Researcher: The target is an AlpA family phage regulatory protein from Acinetobacter: MSGPYLKTTEVGQRYGGVSGRTLHRWQQTRDFPKPAISYRGGASLWKIEDLEDWEQKQFTQLGTA

The starting binder is a nanobody, numbered sequentially along its chain: QVQLVESGGGLVQAGGSLRLSCAASGFTISTYDSRWYRQAPGKEREWVAAIMANSGNTYYADSVKGRFTISRDNAKNTVYLQMNSLKPEDTAVYYCNVSNRFTPGPPEEYWGQGTQVTVSA

Co-folded model of the target and the binder:
């Protein structure tokens, strides 16, 4: 596997220990990026660049009350 | 009591520098994502810079990239915004914000009262 990719558990730890279930839910509720690579019955891999792009978009929003 | 207090604003000539501080009390600032926003008269509040809780990654609005630097001193429980090469269009009230939007749990968000930055031509 070439380039900077993170497995589900590594992505979860990036966000303070969120579960894979939460990451899946964020894809539906917060436009969290889908994995760049997803094997049938196997691991999901996210590009770090896609995570950073999503993070920047989240910062442009005003906070919620 | 949870509190964020901004300081360091003032009047400065174009091309000058200021450093803003955002001191947290009642909580540990490093466990939250921290942001600076600004609001100029008659304009919508806009995001300026952010530093993430865990990774410490920093992000900037295009209008300030290369001129502003966000940083955090965990021992002082304080976030800073170093502003260099200031322009009159940087004139605004600057607000510190912290939130836990990227971590599990109920959403929390705190704002400071703001500090005025005025850049004269």
């Amino acid at each position: 596997m070439s380039g900077p990719y993170l497995k589900t558990t590594e992505v979860g730890q990036r966000y303070g220990g969120v579960s894979g279930r939460t990451l899946h839910r964020w894809q539906q509720t917060r436009d969290f990026p889908k994995p760049a690579i997803s094997y049938r019955g196997g691991a999901s891999l996210w590009k770090i660049e896609d995570l950073e792009d999503w993070e920047q978009k989240q910062f442009t929003q005003l906070g919620t009350a | 009591q949870v509190q964020l207090v901004e300081s360091g604003g003032g009047l400065v000539q174009a091309g000058g520098s200021l450093r803003l501080s955002c001191a947290a009390s009642g909580f540990t600032i490093s466990t939250y994502d921290s942001r600076w926003y600004r609001q100029a008269p008659g304009k919508e509040r806009e995001w300026v810079a952010a530093i993430m809780a865990n990774s410490g990654n920093t992000y900037y609005a295009d209008s300030v990239k290369g001129r502003f630097t966000i940083s955090r001193d965990n021992a002082k429980n304080t976030v800073y915004l170093q502003m260099n090469s200031l322009k009159p269009e940087d004139t605004a009230v600057y607000y510190c914000n912290v939130s836990n939007r990227f971590t599990p749990g109920p959403p929390e968000e705190y704002w400071g009262q703001g500090t005025q930055v005025t850049v004269s031509a």

Where do they meet?

Modeller: All structures and outcomes here are computed predictions, not measurements. The site is mostly helical. Target Phe59 lies against binder Asp33 and Arg35 in CDR1, framework Trp47, and Ala50, Met52 and Tyr59 in CDR2. The binder's CDR3 also reaches target Tyr15, Val18, Arg30, Trp54 and Gln58.

Researcher: What does Phe102Leu, in CDR3, do to affinity?

Modeller: It has no discernible predicted effect, so the parent stays. Leucine keeps the ring's contacts with target Trp54, Gln58 and Phe59 but loses Tyr15 and Glu55. A smaller hydrophobic side chain seems sufficient.

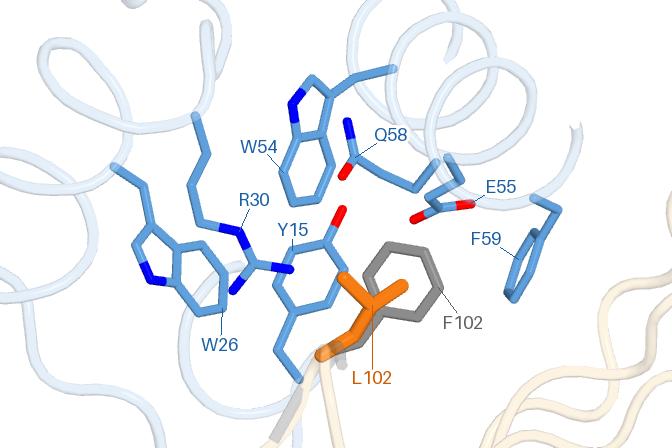
Phe102Leu, with the old side chain gray, the new one orange and target residues, including Tyr15, Trp54 and Phe59, blue. These views use one predicted model apiece and draw its polar contacts as dashes; the discussion ignores those that don't recur across predictions.

Researcher: Does Asn57Ser, in CDR2, reduce affinity?

Modeller: No, predicted affinity increases, and this mutant becomes the parent. Asparagine only grazes target Arg14, Glu52 and Glu55, whereas serine hydrogen-bonds to Arg14. Binder Ser55 also meets that arginine, perhaps because the shorter side chain lets the loop approach.

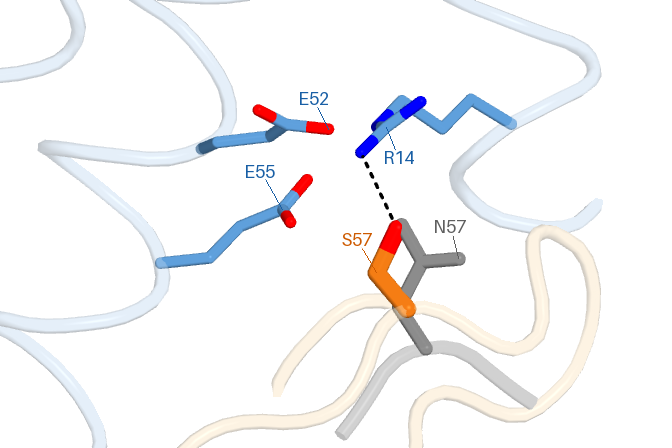
Asn57Ser beside target Arg14, Glu52 and Glu55.

Researcher: Is binding enhanced by Arg35Val in CDR1 with Arg101Ile in CDR3?

Modeller: Yes, predicted binding is enhanced, and both edits carry forward. Valine still contacts target Phe59. Isoleucine keeps the backbone hydrogen bond to target Arg30, removes a positive charge beside it, and packs against target Leu62. Binder Tyr37 gains a hydrogen bond to the target's Phe59 backbone. Less repulsion and better nonpolar packing may both help, but neither edit is tested alone.

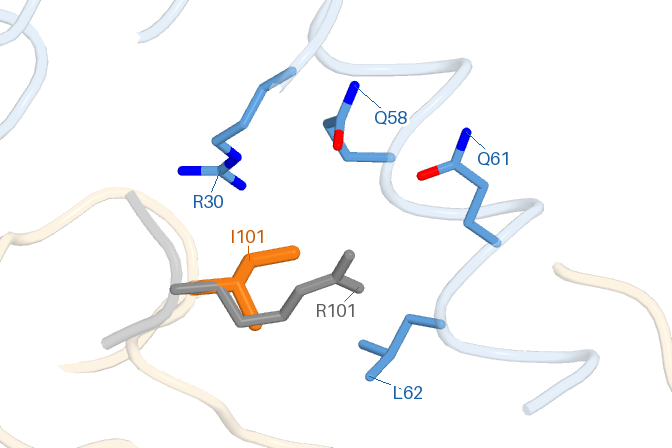
Arg101Ile beside target Arg30, Gln58 and Leu62.

Researcher: How does affinity change with Asn97Val and Thr103Ile, both in CDR3?

Modeller: Predicted affinity falls, so both are dropped. Before and after, these positions only brush target Leu62 and Tyr15, respectively, with isoleucine also skimming Gly16. Binder Tyr37 shifts from target Gly63 to Leu62, and binder Tyr59 loses a hydrogen bond to target Arg14, so the cost may be indirect.

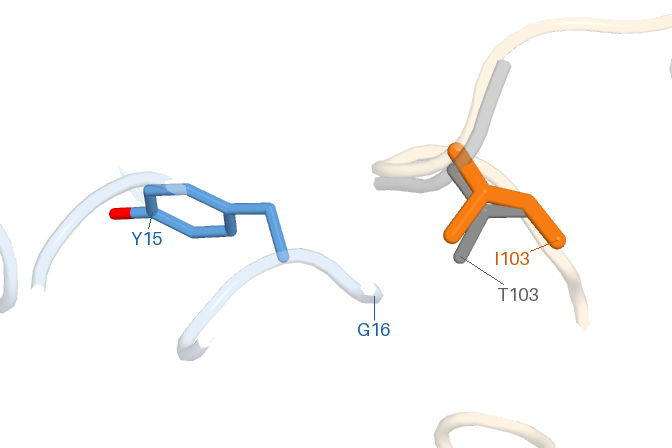
Thr103Ile beside target Tyr15 and Gly16.

Researcher: What is the effect of Thr103Gly?

Modeller: No clear change in affinity is predicted, and the parent stays. Threonine lightly touches target Tyr15, and glycine grazes Tyr15, Val18 and Trp26. The side chain seems to add little in this parent.

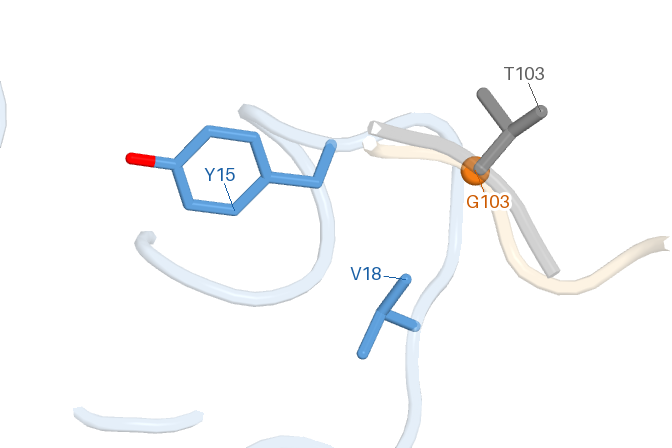
Thr103Gly beside target Tyr15 and Val18.

Researcher: Does Asn97Glu weaken binding?

Modeller: Yes, predicted affinity drops sharply. Asparagine sits at the fringe of target Leu62, and the mutant cannot be placed reliably, leaving no contacts to compare. A charge near that nonpolar side chain may be costly.

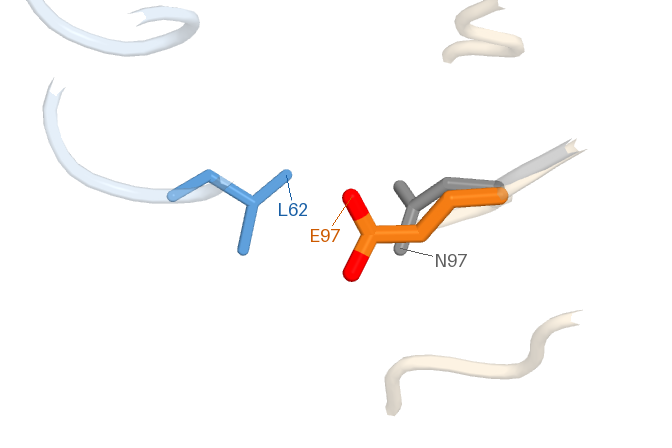
Asn97Glu laid onto the parent's pose, near target Leu62.

Researcher: Does Tyr59Asp, in CDR2, enhance binding?

Modeller: No, predicted binding is greatly diminished. Tyrosine hydrogen-bonds to target Arg14 and Glu55 and lies against Glu52, Gln56 and Phe59. The mutant has no dependable pose, but aspartate plausibly sacrifices that packing while bringing negative charge toward two glutamates.

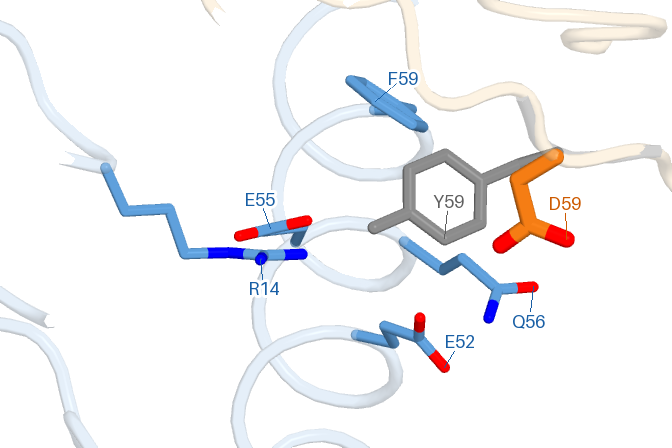
Tyr59Asp laid onto the parent's pose, near target Arg14, Glu52 and Glu55.

Researcher: Describe the change from Ala50Glu, also in CDR2.

Modeller: Predicted affinity falls steeply. Alanine rests against target Phe59, while the mutant's placement is uncertain. Glutamate is probably too large and polar for the space beside that ring.

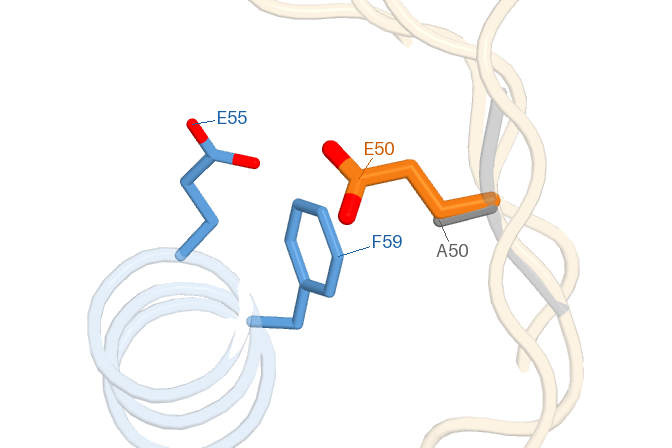
Ala50Glu laid onto the parent's pose, near target Glu55 and Phe59.

Researcher: What do Asn54His in CDR2 and Phe102Arg do together?

Modeller: Predicted affinity is about the same, and neither is kept. Histidine packs against target Tyr15 and Gly16, which asparagine only skims. Arginine retains target Tyr15 but gives up Trp54, Glu55, Gln58 and Phe59. A gain at one position could be masking a loss at the other.

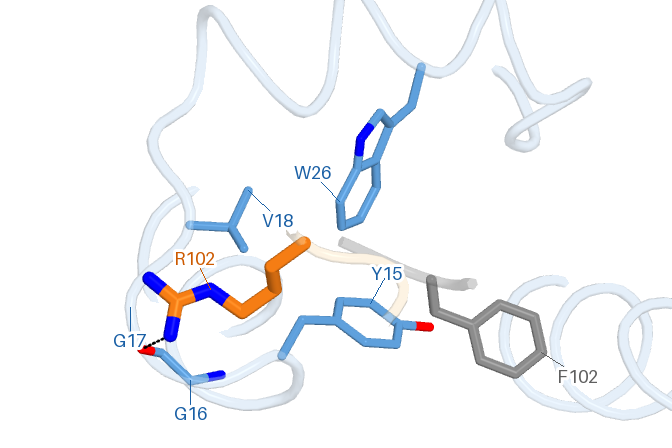
Phe102Arg, with the old binder laid onto the new pose, near target Tyr15, Val18 and Trp26.

Researcher: Does pairing Ser99Asn with Phe102Leu in CDR3 reduce affinity?

Modeller: No, predicted affinity increases, making this the parent. Binder residue 99 scarcely reaches target Leu62 either way. Leucine keeps target Tyr15, Trp54 and Gln58 while losing Glu55 and Phe59. Phe102Leu alone is neutral in the starting design, which suggests a role for Ser99Asn or the changed background, but the contacts do not explain the gain.

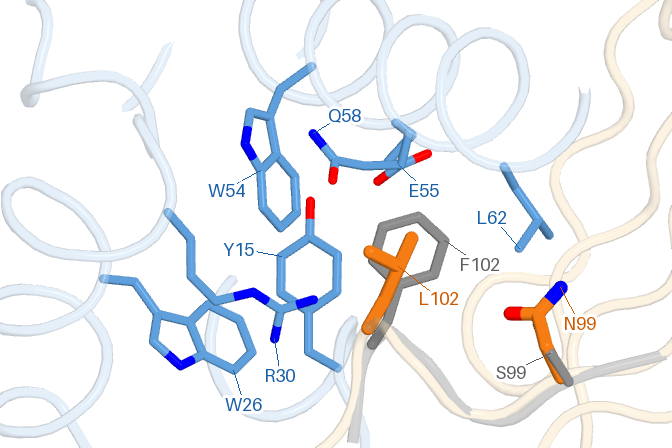
Ser99Asn and Phe102Leu beside target Tyr15, Trp54, Gln58 and Leu62.

Researcher: Is binding enhanced by Ile101Tyr?

Modeller: No, modelled binding is diminished. Both residues make the backbone hydrogen bond to target Arg30. Tyrosine packs against target Leu62, but binder Glu109 loses its own contact there, so the ring may displace a useful neighbour.

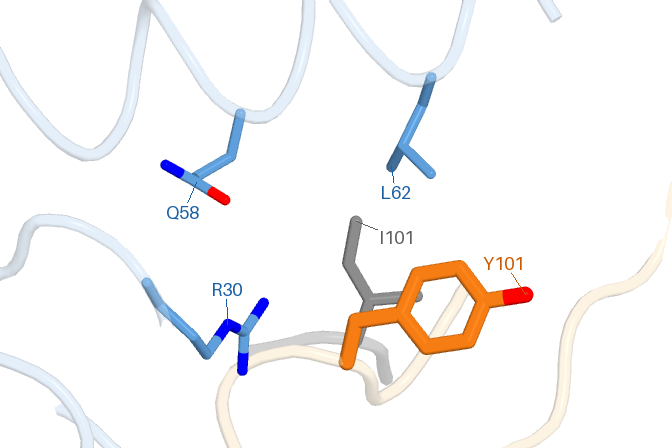
Ile101Tyr beside target Arg30, Gln58 and Leu62.

Researcher: How does affinity respond to Thr103Trp?

Modeller: Predicted affinity falls. In this parent threonine rests on target Tyr15, whereas tryptophan meets Gly16. Binder Ser55 and Tyr59 lose packing against target Arg14 and Glu55, respectively, suggesting that bulk here disturbs the seating of CDR2.

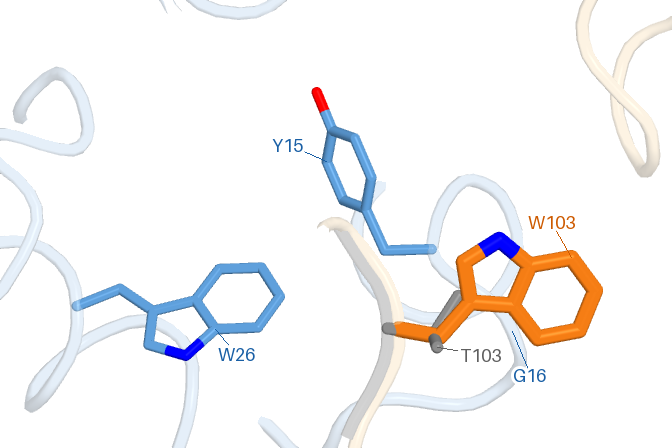
Thr103Trp beside target Tyr15, Gly16 and Trp26.

Researcher: Evaluate Ser57Asn combined with Thr103His.

Modeller: Predicted affinity decreases greatly. Asparagine, like serine in this parent, only brushes target Arg14. Histidine keeps the packing against target Tyr15 and adds a hydrogen bond to its backbone. However, binder Trp47 loses target Thr60, and binder Ser55 loses target Arg14. Undoing the earlier serine edit may contribute, though the two effects cannot be separated.

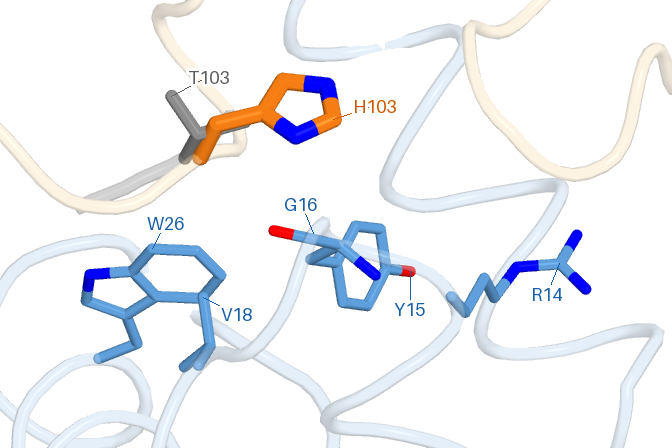
Thr103His beside target Arg14, Tyr15 and Gly16.

Researcher: Do Tyr59Trp and Thr103Ser together reduce affinity?

Modeller: Yes, predicted affinity is far lower. Tryptophan retains target Glu52 and Gln56 but loses Phe59 and the hydrogen bonds to Arg14 and Glu55. Serine loosens threonine's contact with target Tyr15. Binder Trp47 and Met52 also lose target Phe59. The missing tyrosine hydroxyl is a plausible cause, although either edit could matter.

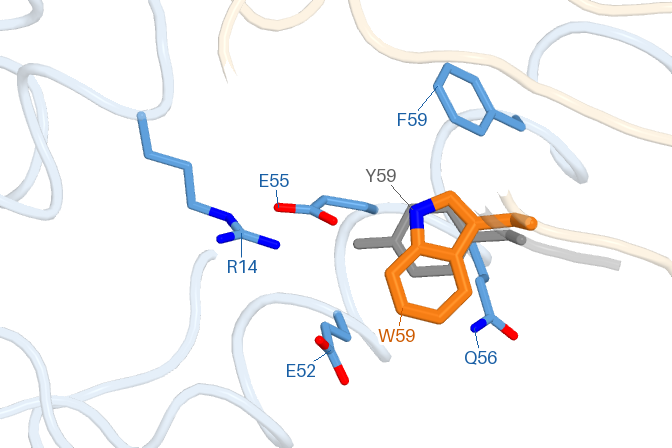
Tyr59Trp beside target Arg14, Glu52, Glu55 and Gln56.

Researcher: Does Leu102Ser strengthen binding?

Modeller: No, predicted binding is much weaker. Leucine spans target Tyr15, Trp54 and Gln58, while serine reaches only Tyr15. Binder Arg45 and Glu109 also lose target Gly63 and Leu62, respectively. Serine may be too short. The longer arginine is tolerated with only target Tyr15 as a partner, though alongside Asn54His in an earlier parent.

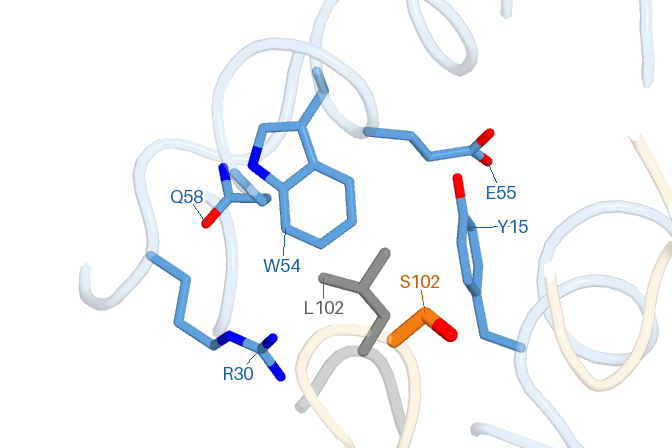
Leu102Ser beside target Tyr15, Trp54 and Gln58.

Researcher: What change follows from Ser57Glu?

Modeller: Predicted affinity falls sharply. Glutamate turns serine's light contact with target Arg14 into a salt bridge, but also approaches target Glu52. Binder Met52 and Ser55 lose packing against target Glu55 and Arg14, respectively. Repulsion and extra bulk probably outweigh the new charge pair.

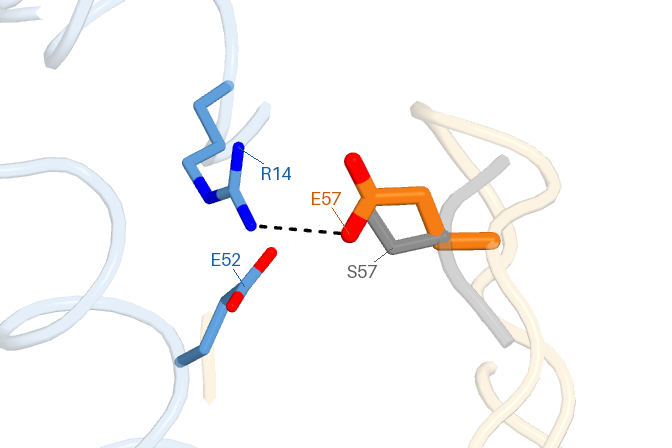
Ser57Glu beside target Arg14 and Glu52.

Researcher: What effect do Val35Tyr and Ser57Tyr have?

Modeller: Computed affinity decreases greatly. Binder Tyr35 contacts target Phe59, as valine does, and binder Tyr57 packs against target Met1 and Arg14, where serine merely grazes the arginine. Yet binder Trp47 loses target Thr60, and binder Met52 loses target Glu55. Either ring may crowd its neighbours out of position.

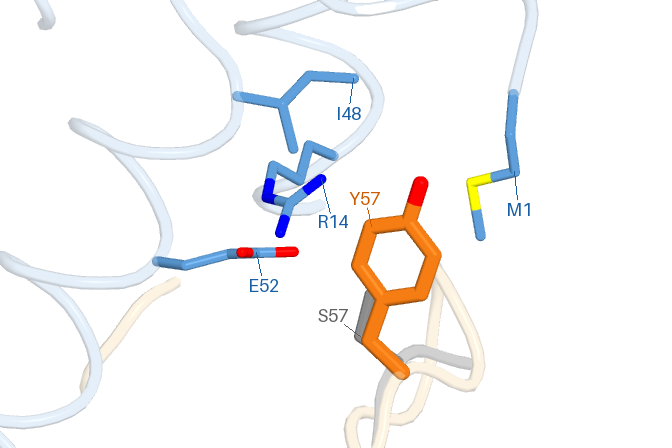
Ser57Tyr beside target Met1, Arg14 and Glu52.

Researcher: Does Thr103Gly reduce affinity in the current parent?

Modeller: No, predicted affinity increases, and the edit is kept. Threonine's packing against target Tyr15 gives way to glancing contacts with Tyr15, Val18 and Trp26, which does not explain the gain. The same edit is neutral before Ser99Asn and Phe102Leu, so glycine's flexibility may suit the altered loop.

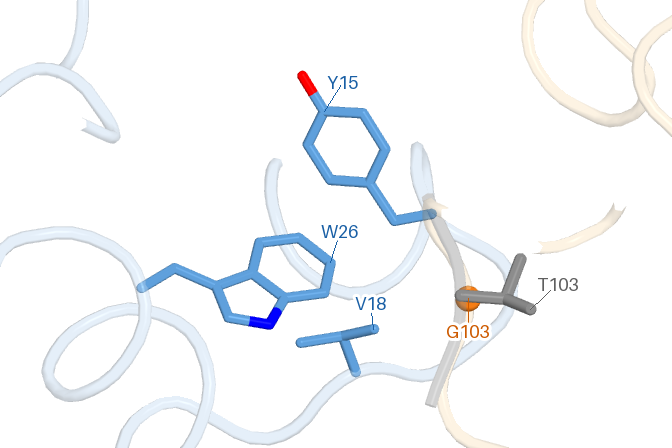
Thr103Gly beside target Tyr15, Val18 and Trp26.

Researcher: Is binding enhanced by Pro104Ala, in CDR3?

Modeller: No, predicted binding is diminished. Proline lies along target loop residues Gly16, Gly17 and Val18, while alanine retains only Val18. The ring probably supplies both contact surface and backbone restraint.

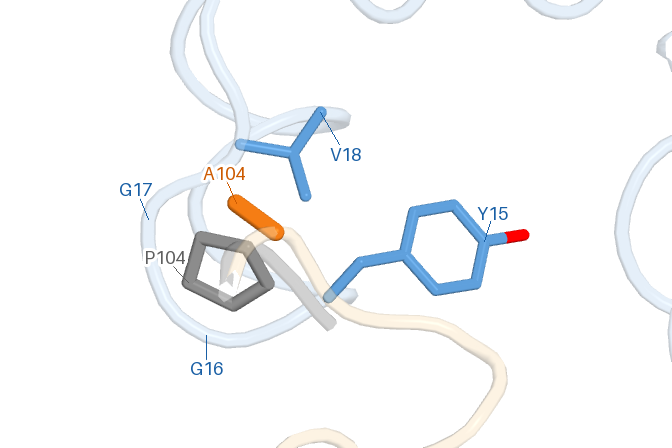
Pro104Ala beside target Gly16, Gly17 and Val18.

Researcher: Which design is best overall?

Modeller: The one carrying Arg35Val, Asn57Ser, Ser99Asn, Arg101Ile, Phe102Leu and Thr103Gly: QVQLVESGGGLVQAGGSLRLSCAASGFTISTYDSVWYRQAPGKEREWVAAIMANSGSTYYADSVKGRFTISRDNAKNTVYLQMNSLKPEDTAVYYCNVNNILGPGPPEEYWGQGTQVTVSA

It is predicted to bind far better than the starting design, with moderate confidence in its modelled interface.

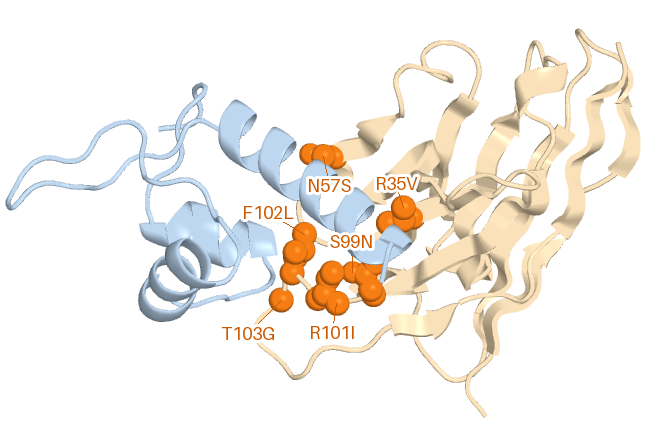
The final complex, with the target pale blue, the binder pale orange and side chains that differ from the start as orange spheres.

Researcher: What does this target want from a binder?

Modeller: The predictions favor a nonpolar cradle for target Phe59, formed by binder Val35, Trp47, Met52 and a small Ala50. Beside it, they favor tyrosine at binder position 59, hydrogen-bonding to target Arg14 and Glu55, and a compact serine at 57.

In CDR3, they favor isoleucine at 101 near target Arg30 and Leu62, and a sizeable hydrophobic residue at 102 against target Tyr15, Trp54 and Gln58. Proline at 104 suits the target loop, and glycine at 103 helps once binder Asn99 and Leu102 are present.

They argue against acidic side chains at binder positions 50, 57, 59 and 97, large rings at 101 and 103, and shrinking 102 to serine. Added hydrogen bonds or salt bridges can accompany weaker predicted binding, so each new contact needs weighing against the packing lost around it.